The target is fructose-bisphosphate aldolase from bacteria, an enzyme best known for splitting a six-carbon sugar phosphate in glycolysis; the sequence shown may be only one domain of it.

Target sequence: MSQYFPQTDNPVGSNVLLIDTHASVSALLACAEQRIQAAKNLLRCLALMSARSHDPHDLSAVCEASSLLLQQGCDVLQVLVLQDA

The site is a helical surface. Leucines, isoleucine, valine and cysteine (L29, I36, L43, L46, L70, C74, L77, L80, V81) give it a greasy character, serines such as S60 and S67 add polar spots, and E33, K40 and R44 bring charge.

The binder is a minibinder of 75 residues: two helices joined by a very acidic loop. Helix 1 reaches L77, L80 and V81 through I3, and P56 through V24. Helix 2 runs from S50, near I52, to L29, near L73, with salt bridges from D64 to K40 and R71 to E33.

Starting binder: SEIVRIIRLLKEAWNDQRKLQERVIKEEDDDDDDDDDDDDDDDDEDDIEDAIHADVDEFIATADDILRLLRELAA

The two are predicted to dock like this:
Amino acid sequence: MSQYFPQTDNPVGSNVLLIDTHASVSALLACAEQRIQAAKNLLRCLALMSARSHDPHDLSAVCEASSLLLQQGCDVLQVLVLQDA
Amino acid sequence: SEIVRIIRLLKEAWNDQRKLQERVIKEEDDDDDDDDDDDDDDDDEDDIEDAIHADVDEFIATADDILRLLRELAA
Repeated sequence: MSQYFPQTDNPVGSNVLLIDTHASVSALLACAEQRIQAAKNLLRCLALMSARSHDPHDLSAVCEASSLLLQQGCDVLQVLVLQDA
Repeated sequence: SEIVRIIRLLKEAWNDQRKLQERVIKEEDDDDDDDDDDDDDDDDEDDIEDAIHADVDEFIATADDILRLLRELAA
């Protein structure tokens, strides 16, 4: 069983960002919670930005950052699925 | 398991956010008539803002469900 699980957002052919598959359940859960909470906070900020500015590049940048956080959260939770198997 | 259910909700939130991002970019890019029929187009920007806020509200509701389930699992 691999000791590390590569995150989805790595460059093609690279395993730069890795998740420790032997991390505790509580550490994995906290890591996932932190990412999802951050993504929620970013999209609330996006709603406030849209009321003051309509620059689509700024709104898209916030969405991209949130997408990375959600992908990391999903990858962390996938490790929990592998541990439960 | 509850974790698989949480992952499914997370992918739903992902999809909601991608729809929002496409809405922001596509509605500005797909407008190829640049005021030839200039009637009362200020409503277009209000409609986009309302759609953004609705998408954000839907995402936040899904994110809150995910966070609640994660916190129950950690307890």

Structures and binding effects here all come from computation, with modelled interfaces being scored, and nothing was measured. Each step tests one or more swaps on the template, the best design so far.

### Step 1: L20F, I60L, D64R, L70D

Q: Four binder residues change together. In helix 1, L20 rests against target L46 and C63. In helix 2, I60 lies against K40 and R44, D64 forms a salt bridge with K40, and L70 sits among A32, E33 and L77. Give a verdict on the combined swaps: tighter, looser, or same binding?

A: Much looser, by prediction, so the template stays as it is. The model no longer settles on a trustworthy pose, so no new contacts can be read. A likely reason is charge: R64 would face K40 with like charge, and D70 would put a negative charge beside E33 and greasy L77. The four swaps can't be told apart here.

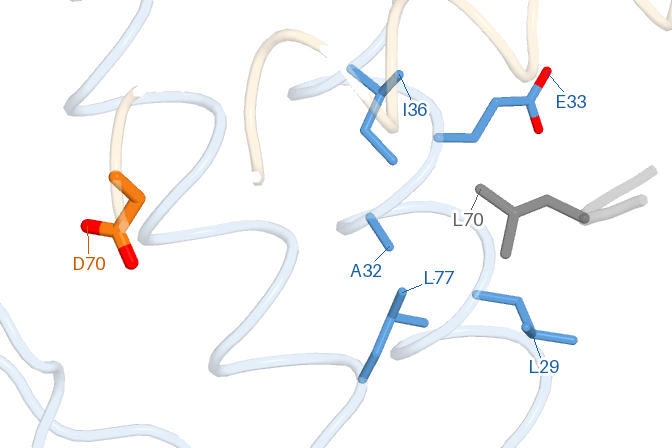
Close-up of L70D laid onto the earlier design's pose, with the old side chain gray, the new one orange and target residues L29, A32, E33, I36 and L77 blue. The close-ups each come from a single predicted structure, whose polar contacts are dashed; the discussion ignores those that don't recur across predictions.

### Step 2: K19R

Q: K19, in helix 1, has no lasting contact with the target. Characterise the binding outcome of K19R.

A: Essentially unchanged binding is predicted, and the template keeps K19. R19 finds no target partner either. Both side chains are positively charged, so a swap away from the contact surface plausibly alters little.

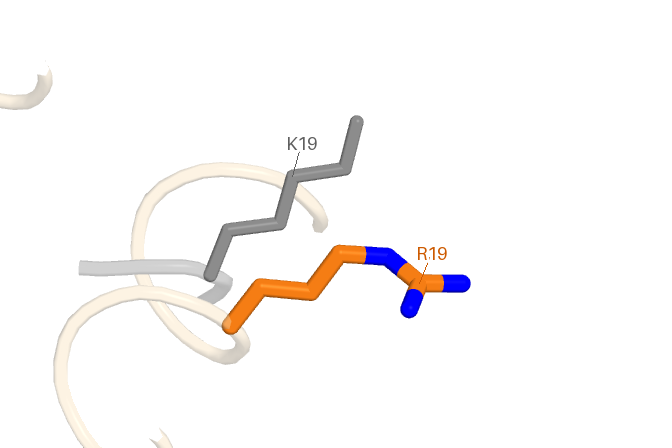
Close-up of K19R, where no target residue is close enough to be drawn.

### Step 3: I3W, W14Y, L70H, R71Y

Q: I3, near the start of helix 1, nestles against target L77, L80 and V81. W14, further along, hydrogen-bonds to S67 and covers L70. In helix 2, L70 touches A32, E33 and L77, while R71 pairs with E33 and hydrogen-bonds to Q37. Is the fourfold variant predicted to strengthen or weaken binding to the target?

A: Predicted to weaken it greatly, so the template is kept. Again no reliable pose emerges, and the new contacts are unknown. Y71 cannot supply the positive charge that R71 offers E33, which may contribute, but the step doesn't show which swap does the harm.

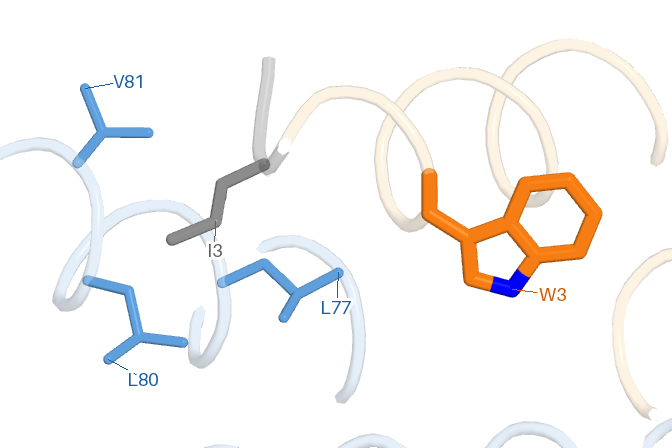
Close-up of I3W laid onto the earlier design's pose, with target residues L77, L80 and V81.

### Step 4: S1A

Q: S1 lies in the loose stretch before helix 1 and holds no lasting target contact. What is the expected affinity change for the S1A variant?

A: A decrease, so S1 stays in the template. A1 touches nothing either. Elsewhere, the model loses L20's contact with L46, V24's with P56 and I66's with I36. Those losses fit the weaker prediction, but nothing at position 1 explains why they occur.

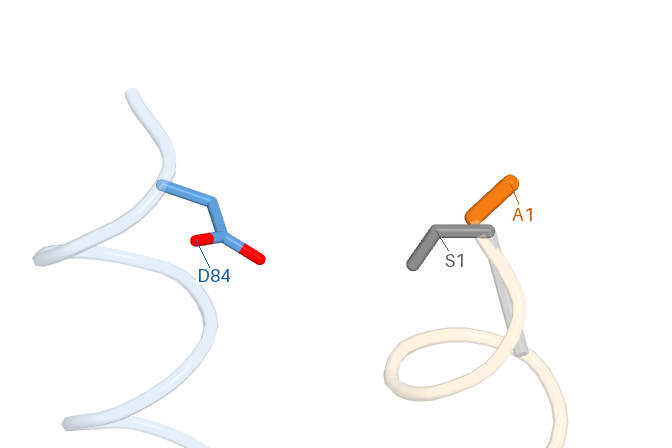
Close-up of S1A, with target residue D84.

### Step 5: H53E

Q: H53, early in helix 2, hydrogen-bonds to the backbone of target A47 and rests against that residue. Classify the effect of H53E on interface affinity: enhancing, neutral, or detrimental?

A: Detrimental, according to the model, and the template keeps H53. E53 has no lasting target contact, and L20 also loses L46. The likely reason is that the negatively charged side chain finds no partner to replace the lost hydrogen bond.

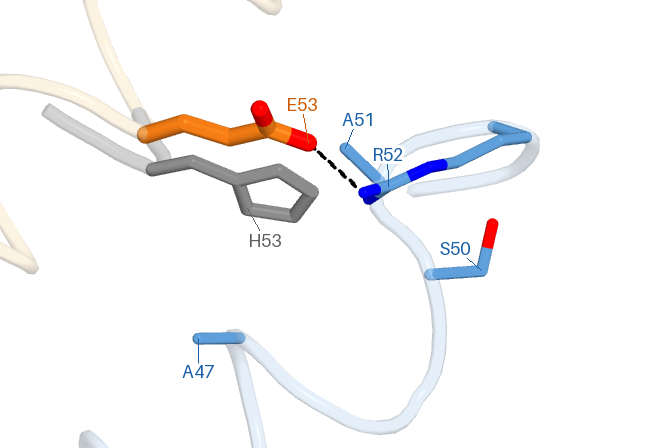
Close-up of H53E, with target residues A47, S50, A51 and R52.

### Step 6: A74L

Q: A74, near the end of helix 2, only grazes target L29. Give a verdict on A74L: tighter, looser, or same binding?

A: Tighter, by prediction, and the variant becomes the template. L74 now lies against S26, L29 and A30, although Q17 gives up its contact with L43. The larger greasy side chain probably covers more of this apolar patch than alanine could.

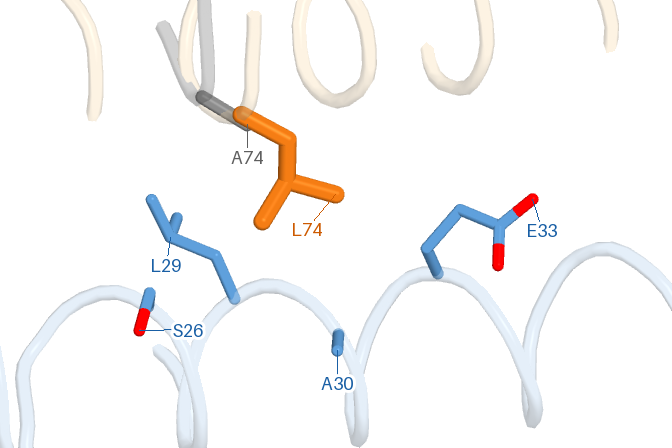
Close-up of A74L, with target residues S26, L29, A30 and E33.

### Step 7: V4M, Q21V, H53I, I66M

Q: In helix 1, V4 touches target V81, and Q21 touches C63 and hydrogen-bonds to E64. In helix 2, H53 hydrogen-bonds to S50 and the backbone of A47, and I66 meets I36. Characterise the binding outcome of these four swaps on the new template.

A: Severely impaired binding is predicted, and the template does not change. The model offers no dependable pose. V21 and I53 can't make the side-chain hydrogen bonds of the residues they replace, which is a plausible part of the cost, but the blame can't be divided among the four.

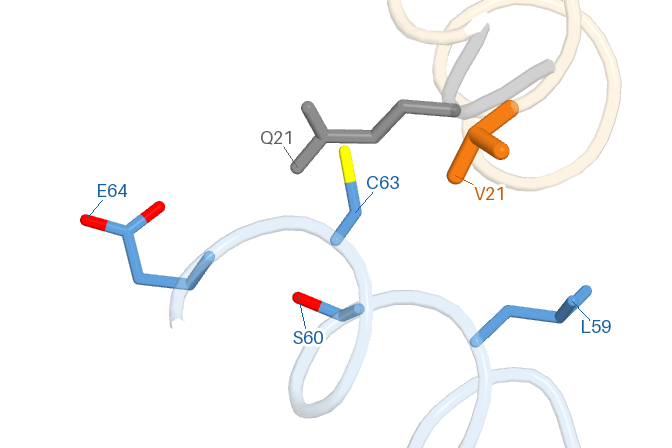
Close-up of Q21V, with target residues L59, S60, C63 and E64.

### Step 8: E28I

Q: E28, toward the end of helix 1, has no lasting contact in the current template. Is the E28I variant predicted to strengthen or weaken binding to the target?

A: Neither; predicted binding stays about the same, and E28 remains. I28 does gain a contact with target P56, and K11 picks up C74. Greasy contact with a proline is reasonable chemistry, yet here it brings no clear predicted benefit.

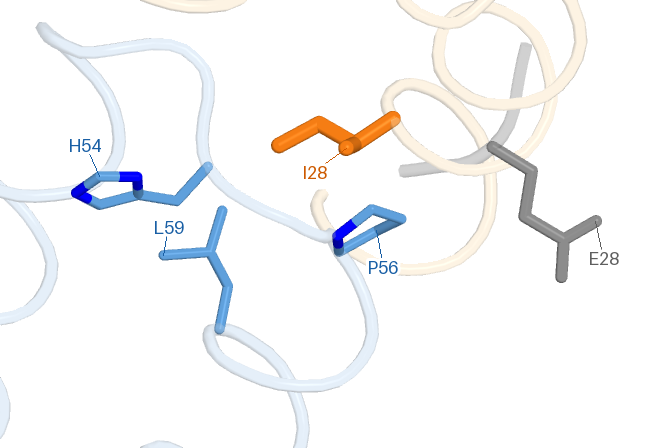
Close-up of E28I, with the old binder laid onto the new pose and target residues H54, P56 and L59.

### Step 9: I52E

Q: I52, near the start of helix 2, lightly touches target L46 and S50. What is the expected affinity change for the I52E variant?

A: A decrease, so I52 stays. E52 makes only slight contact with S50, H54 and L59. Q17 gains a hydrogen bond to S66 and D64 gains contact with K40, but L20 loses L46, Q21 loses its hydrogen bond to E64, and H53 loses its packing against A47. A charged group is probably a poor replacement for a greasy one beside L46.

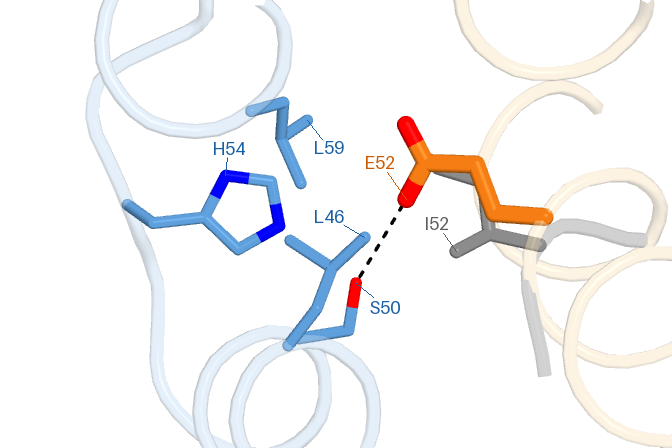
Close-up of I52E, with target residues L46, S50, H54 and L59.

### Step 10: I3Y, I7H, L67V, L74W

Q: In helix 1, I3 touches target L77, L80 and V81, and I7 touches L77 and V81. In helix 2, L67 lies against E33, I36 and Q37, and the template's L74 against S26, L29 and A30. Classify the effect of the combined swaps on interface affinity: enhancing, neutral, or detrimental?

A: Strongly detrimental, the model suggests, and the template is kept. Y3 trades L77 for D84, while H7 gains hydrogen bonds to Q78 and the backbone of C74. V67 loses I36, W74 loses S26, and I66 also lets go of I36. Less greasy contact around I36 may matter, but the contacts don't account for so large a drop, nor do they single out one swap.

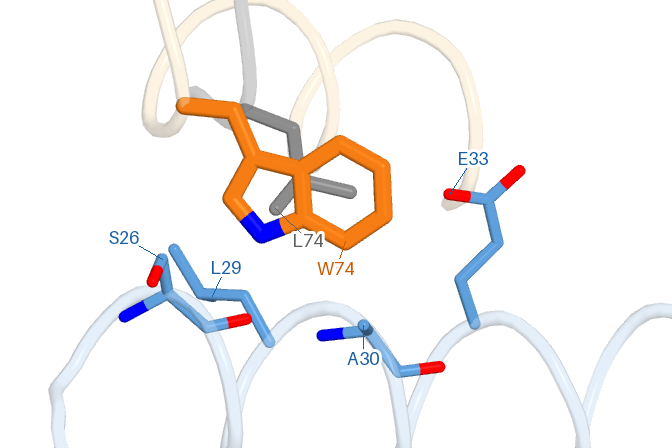
Close-up of L74W, with target residues S26, L29, A30 and E33.

### Step 11: L20S, E27D, D46T, I66V

Q: In helix 1, L20 rests against target L46 and C63, and E27 against H54. D46, in the loop, touches nothing lasting, and I66 in helix 2 meets I36. Give a verdict on the four swaps: tighter, looser, or same binding?

A: Looser, by prediction, so the template is unchanged. S20, D27 and T46 have no lasting contacts, and V66 only brushes I36. W14 gains C63, S66 and S67, while Q17 loses its contacts with C63 and S67. Smaller side chains at 20 and 66 plausibly leave greasy surface less covered, though their separate effects remain unknown.

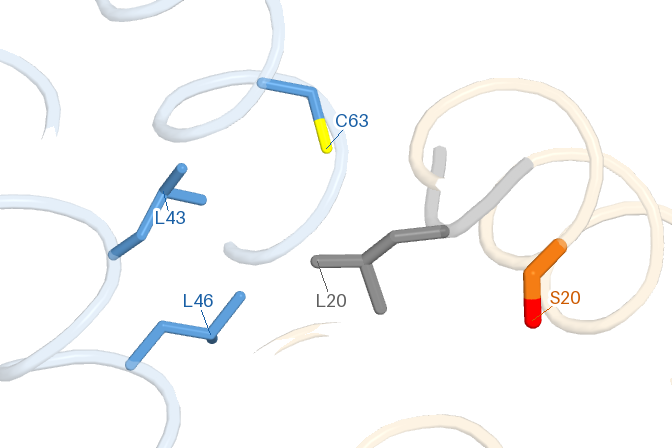
Close-up of L20S, with target residues L43, L46 and C63.

### Step 12: W14Y, V24I, H53R, I60V

Q: In helix 1, W14 hydrogen-bonds to target S67 and covers L70, and V24 touches P56 and L59. In helix 2, H53 hydrogen-bonds to S50 and the backbone of A47, and I60 lies against K40 and R44. Characterise the binding outcome of the set.

A: Improved binding is predicted, and all four swaps enter the template. Y14 rests against S67 and L70, I24 and V60 keep their predecessors' neighbours, and R53 only skims A47 and A51. Q17 and Q21 gain hydrogen bonds to S66 and the backbone of S60, while L20 loses L46. The greasy positions stay greasy, which may help the set work, but no single swap can claim the gain.

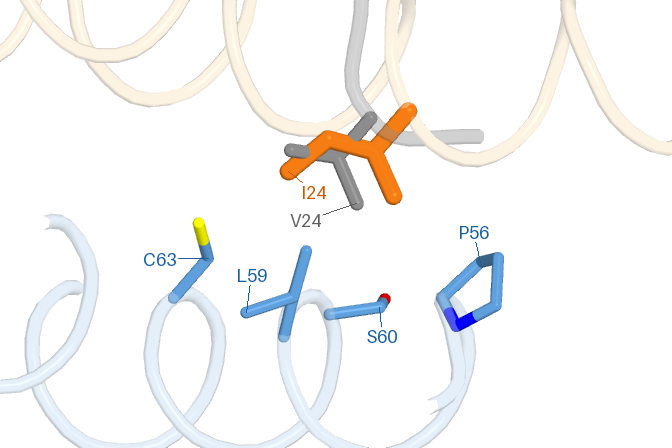
Close-up of V24I, with target residues P56, L59, S60 and C63.

### Step 13: I7L

Q: I7, in the first half of helix 1, touches target L77. Is the I7L variant predicted to strengthen or weaken binding to the target?

A: Neither; the prediction is about the same, and the template retains I7. L7 touches C74 instead of L77. Nearby contacts shift too: L10 gains G73 and E28 gains P56, while I6 loses L77. Isoleucine and leucine are similar in size and greasiness, which probably explains the small effect.

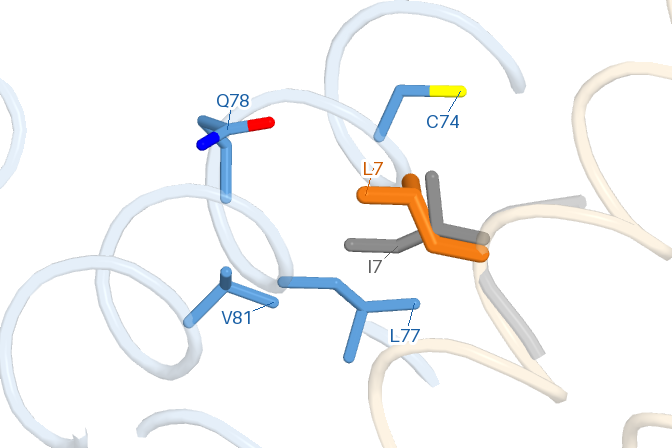
Close-up of I7L, with target residues C74, L77, Q78 and V81.

### Step 14: Q17N

Q: Q17, mid-helix 1, touches target L43 and S66 and hydrogen-bonds to S66, S67 and the backbone of C63. What is the expected affinity change for the Q17N variant?

A: An increase, and N17 joins the template. It keeps the hydrogen bond to the backbone of C63 and rests against C63, but gives up its other partners. Meanwhile L10 gains L70, L20 regains L46 and E49 gains A51. Perhaps the shorter side chain, with the same amide group, lets its greasy neighbours sit better; the contacts suggest this without proving it.

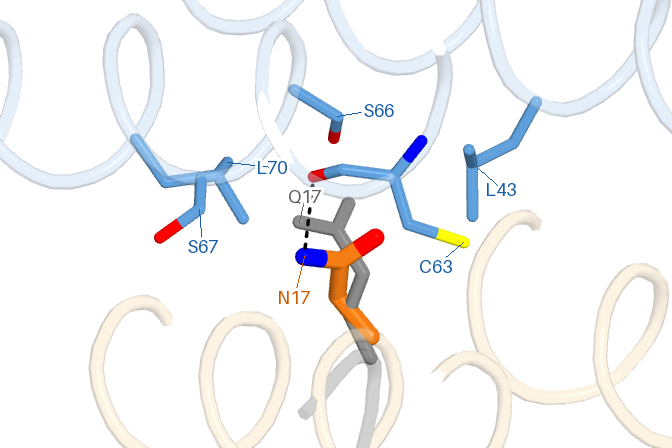
Close-up of Q17N, with target residues L43, C63, S66, S67 and L70.

### Step 15: L70N

Q: L70, late in helix 2, sits against target A32, E33 and L77. Classify the effect of L70N, tested alone, on interface affinity: enhancing, neutral, or detrimental?

A: Strongly detrimental, by prediction, so L70 stays. N70 hydrogen-bonds to the backbone of L29 but loses all three former contacts. N17 also loses C63, L20 loses L46 and L74 loses A30. A polar amide is probably a poor fit where a greasy side chain had been covering L77.

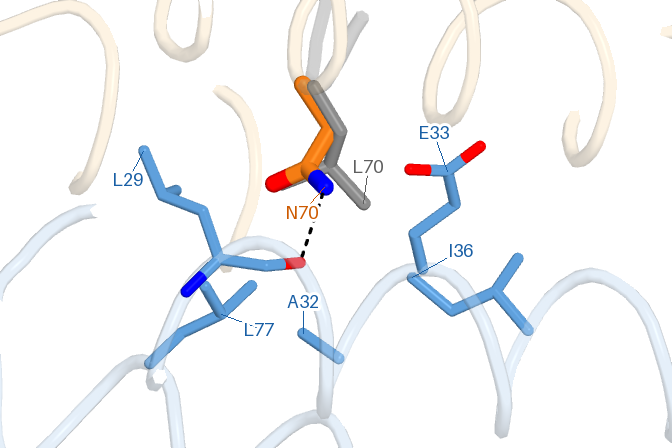
Close-up of L70N, with target residues L29, A32, E33, I36 and L77.

### Step 16: N15R

Q: N15, in helix 1, has no lasting target contact. Give a verdict on N15R: tighter, looser, or same binding?

A: About the same, by prediction, and N15 is kept. R15 meets nothing on the target either, so the added positive charge seems to have no nearby partner to help or hinder it.

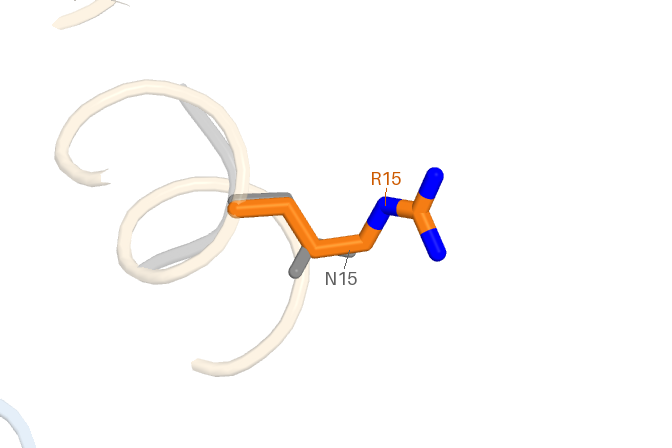
Close-up of N15R, where no target residue is close enough to be drawn.

### Step 17: D42E

Q: D42 belongs to the acidic loop and makes no lasting target contact. Characterise the binding outcome of D42E.

A: Practically unchanged binding is predicted, and the template keeps D42. E42 is also free of the target. The negative charge is preserved, so little difference would be expected.

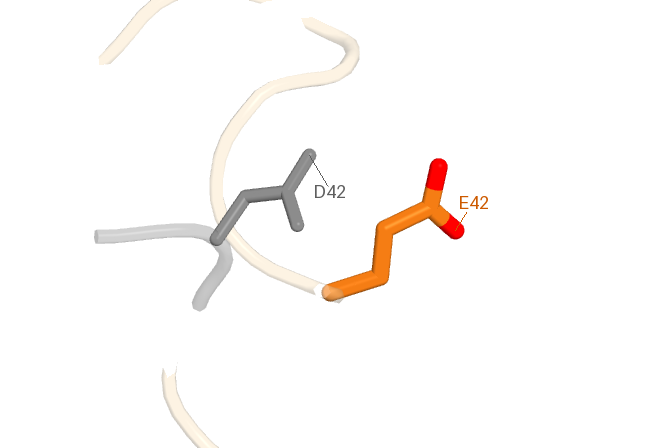
Close-up of D42E, where no target residue is close enough to be drawn.

### Step 18: I6T, L10K, A13T, L73K

Q: In helix 1, I6 touches target L77, L10 touches I36, L70 and C74, and A13 just reaches L70. In helix 2, L73 lies against L29. Is the fourfold variant predicted to strengthen or weaken binding to the target?

A: Predicted to weaken it greatly, so the template stands. No trustworthy pose is found. The set puts two positive charges and a polar threonine where greasy side chains had met greasy target residues, a likely cause, although the swaps were not tested singly.

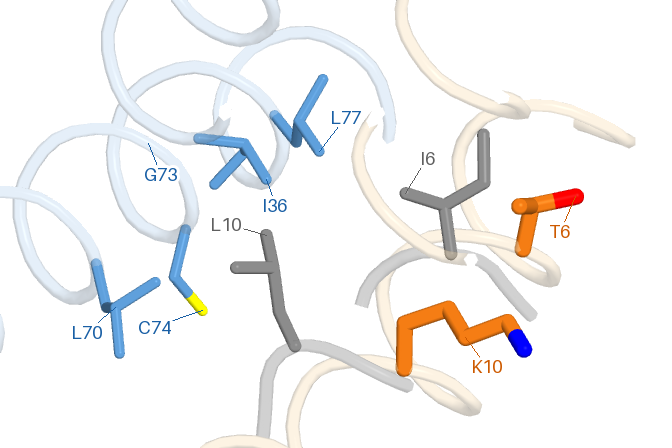
Close-up of L10K and I6T laid onto the earlier design's pose, with target residues I36, L70, G73, C74 and L77.

### The final design

The best design is the template from step 14, carrying W14Y, Q17N, V24I, H53R, I60V and A74L. Its predicted binding is far stronger than the starting binder's, and its modelled interface is confident.

Final binder: SEIVRIIRLLKEAYNDNRKLQERIIKEEDDDDDDDDDDDDDDDDEDDIEDAIRADVDEFVATADDILRLLRELLA

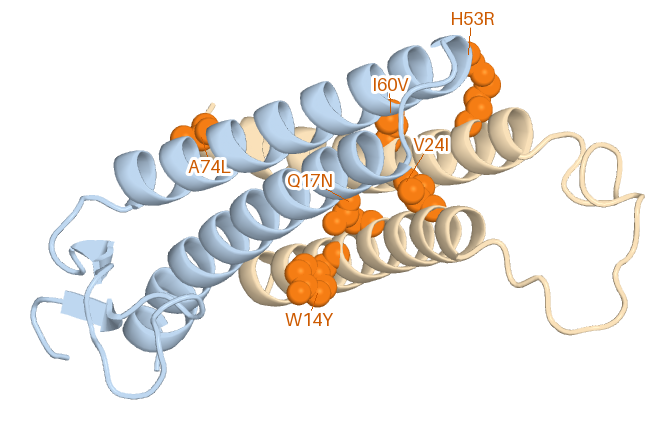
The whole final complex, with the target pale blue, the binder pale orange and the side chains that differ from the start shown as orange spheres.

### What this target wants from a binder

Q: Which positions carry the interface, and what does each need?

A: The predictions favor greasy side chains along both helices. In helix 1, I3, I6, I7 and L10 cover the stretch from V81 and L80 through L77 to C74 and L70; leucine serves about as well as isoleucine at 7. Further along, L20 and I24 cover L46, C63, P56 and L59. In helix 2, V56, F59, I66, L67, L70, L73 and L74 follow the surface from A47 and L43 to I36 and L29. The clearest evidence is at 70, where asparagine alone is strongly unfavorable and the sets containing aspartate or histidine also do badly, and at 74, where leucine alone improves on alanine.

Polar groups suit particular places. N17 is favored over glutamine and keeps a hydrogen bond to the backbone of C63. Q21 hydrogen-bonds to S60 and E64. D64 pairs with K40 and R71 with E33, so matching those charges is sensible, though swaps there were tested only in groups. Y14 fits beside S67 and L70, but it too arrived in a group.

Q: What should be avoided?

A: The predictions warn against glutamate at 52 or 53, and against polar or charged side chains in the greasy stretch, with some doubt wherever swaps were tested together. Positions 15, 19 and 42 face no target residue and tolerate the swaps tried, and 28 accepts glutamate or isoleucine. Absence of contact is no guarantee of freedom, however: S1A is predicted to weaken binding for reasons the contacts do not reveal.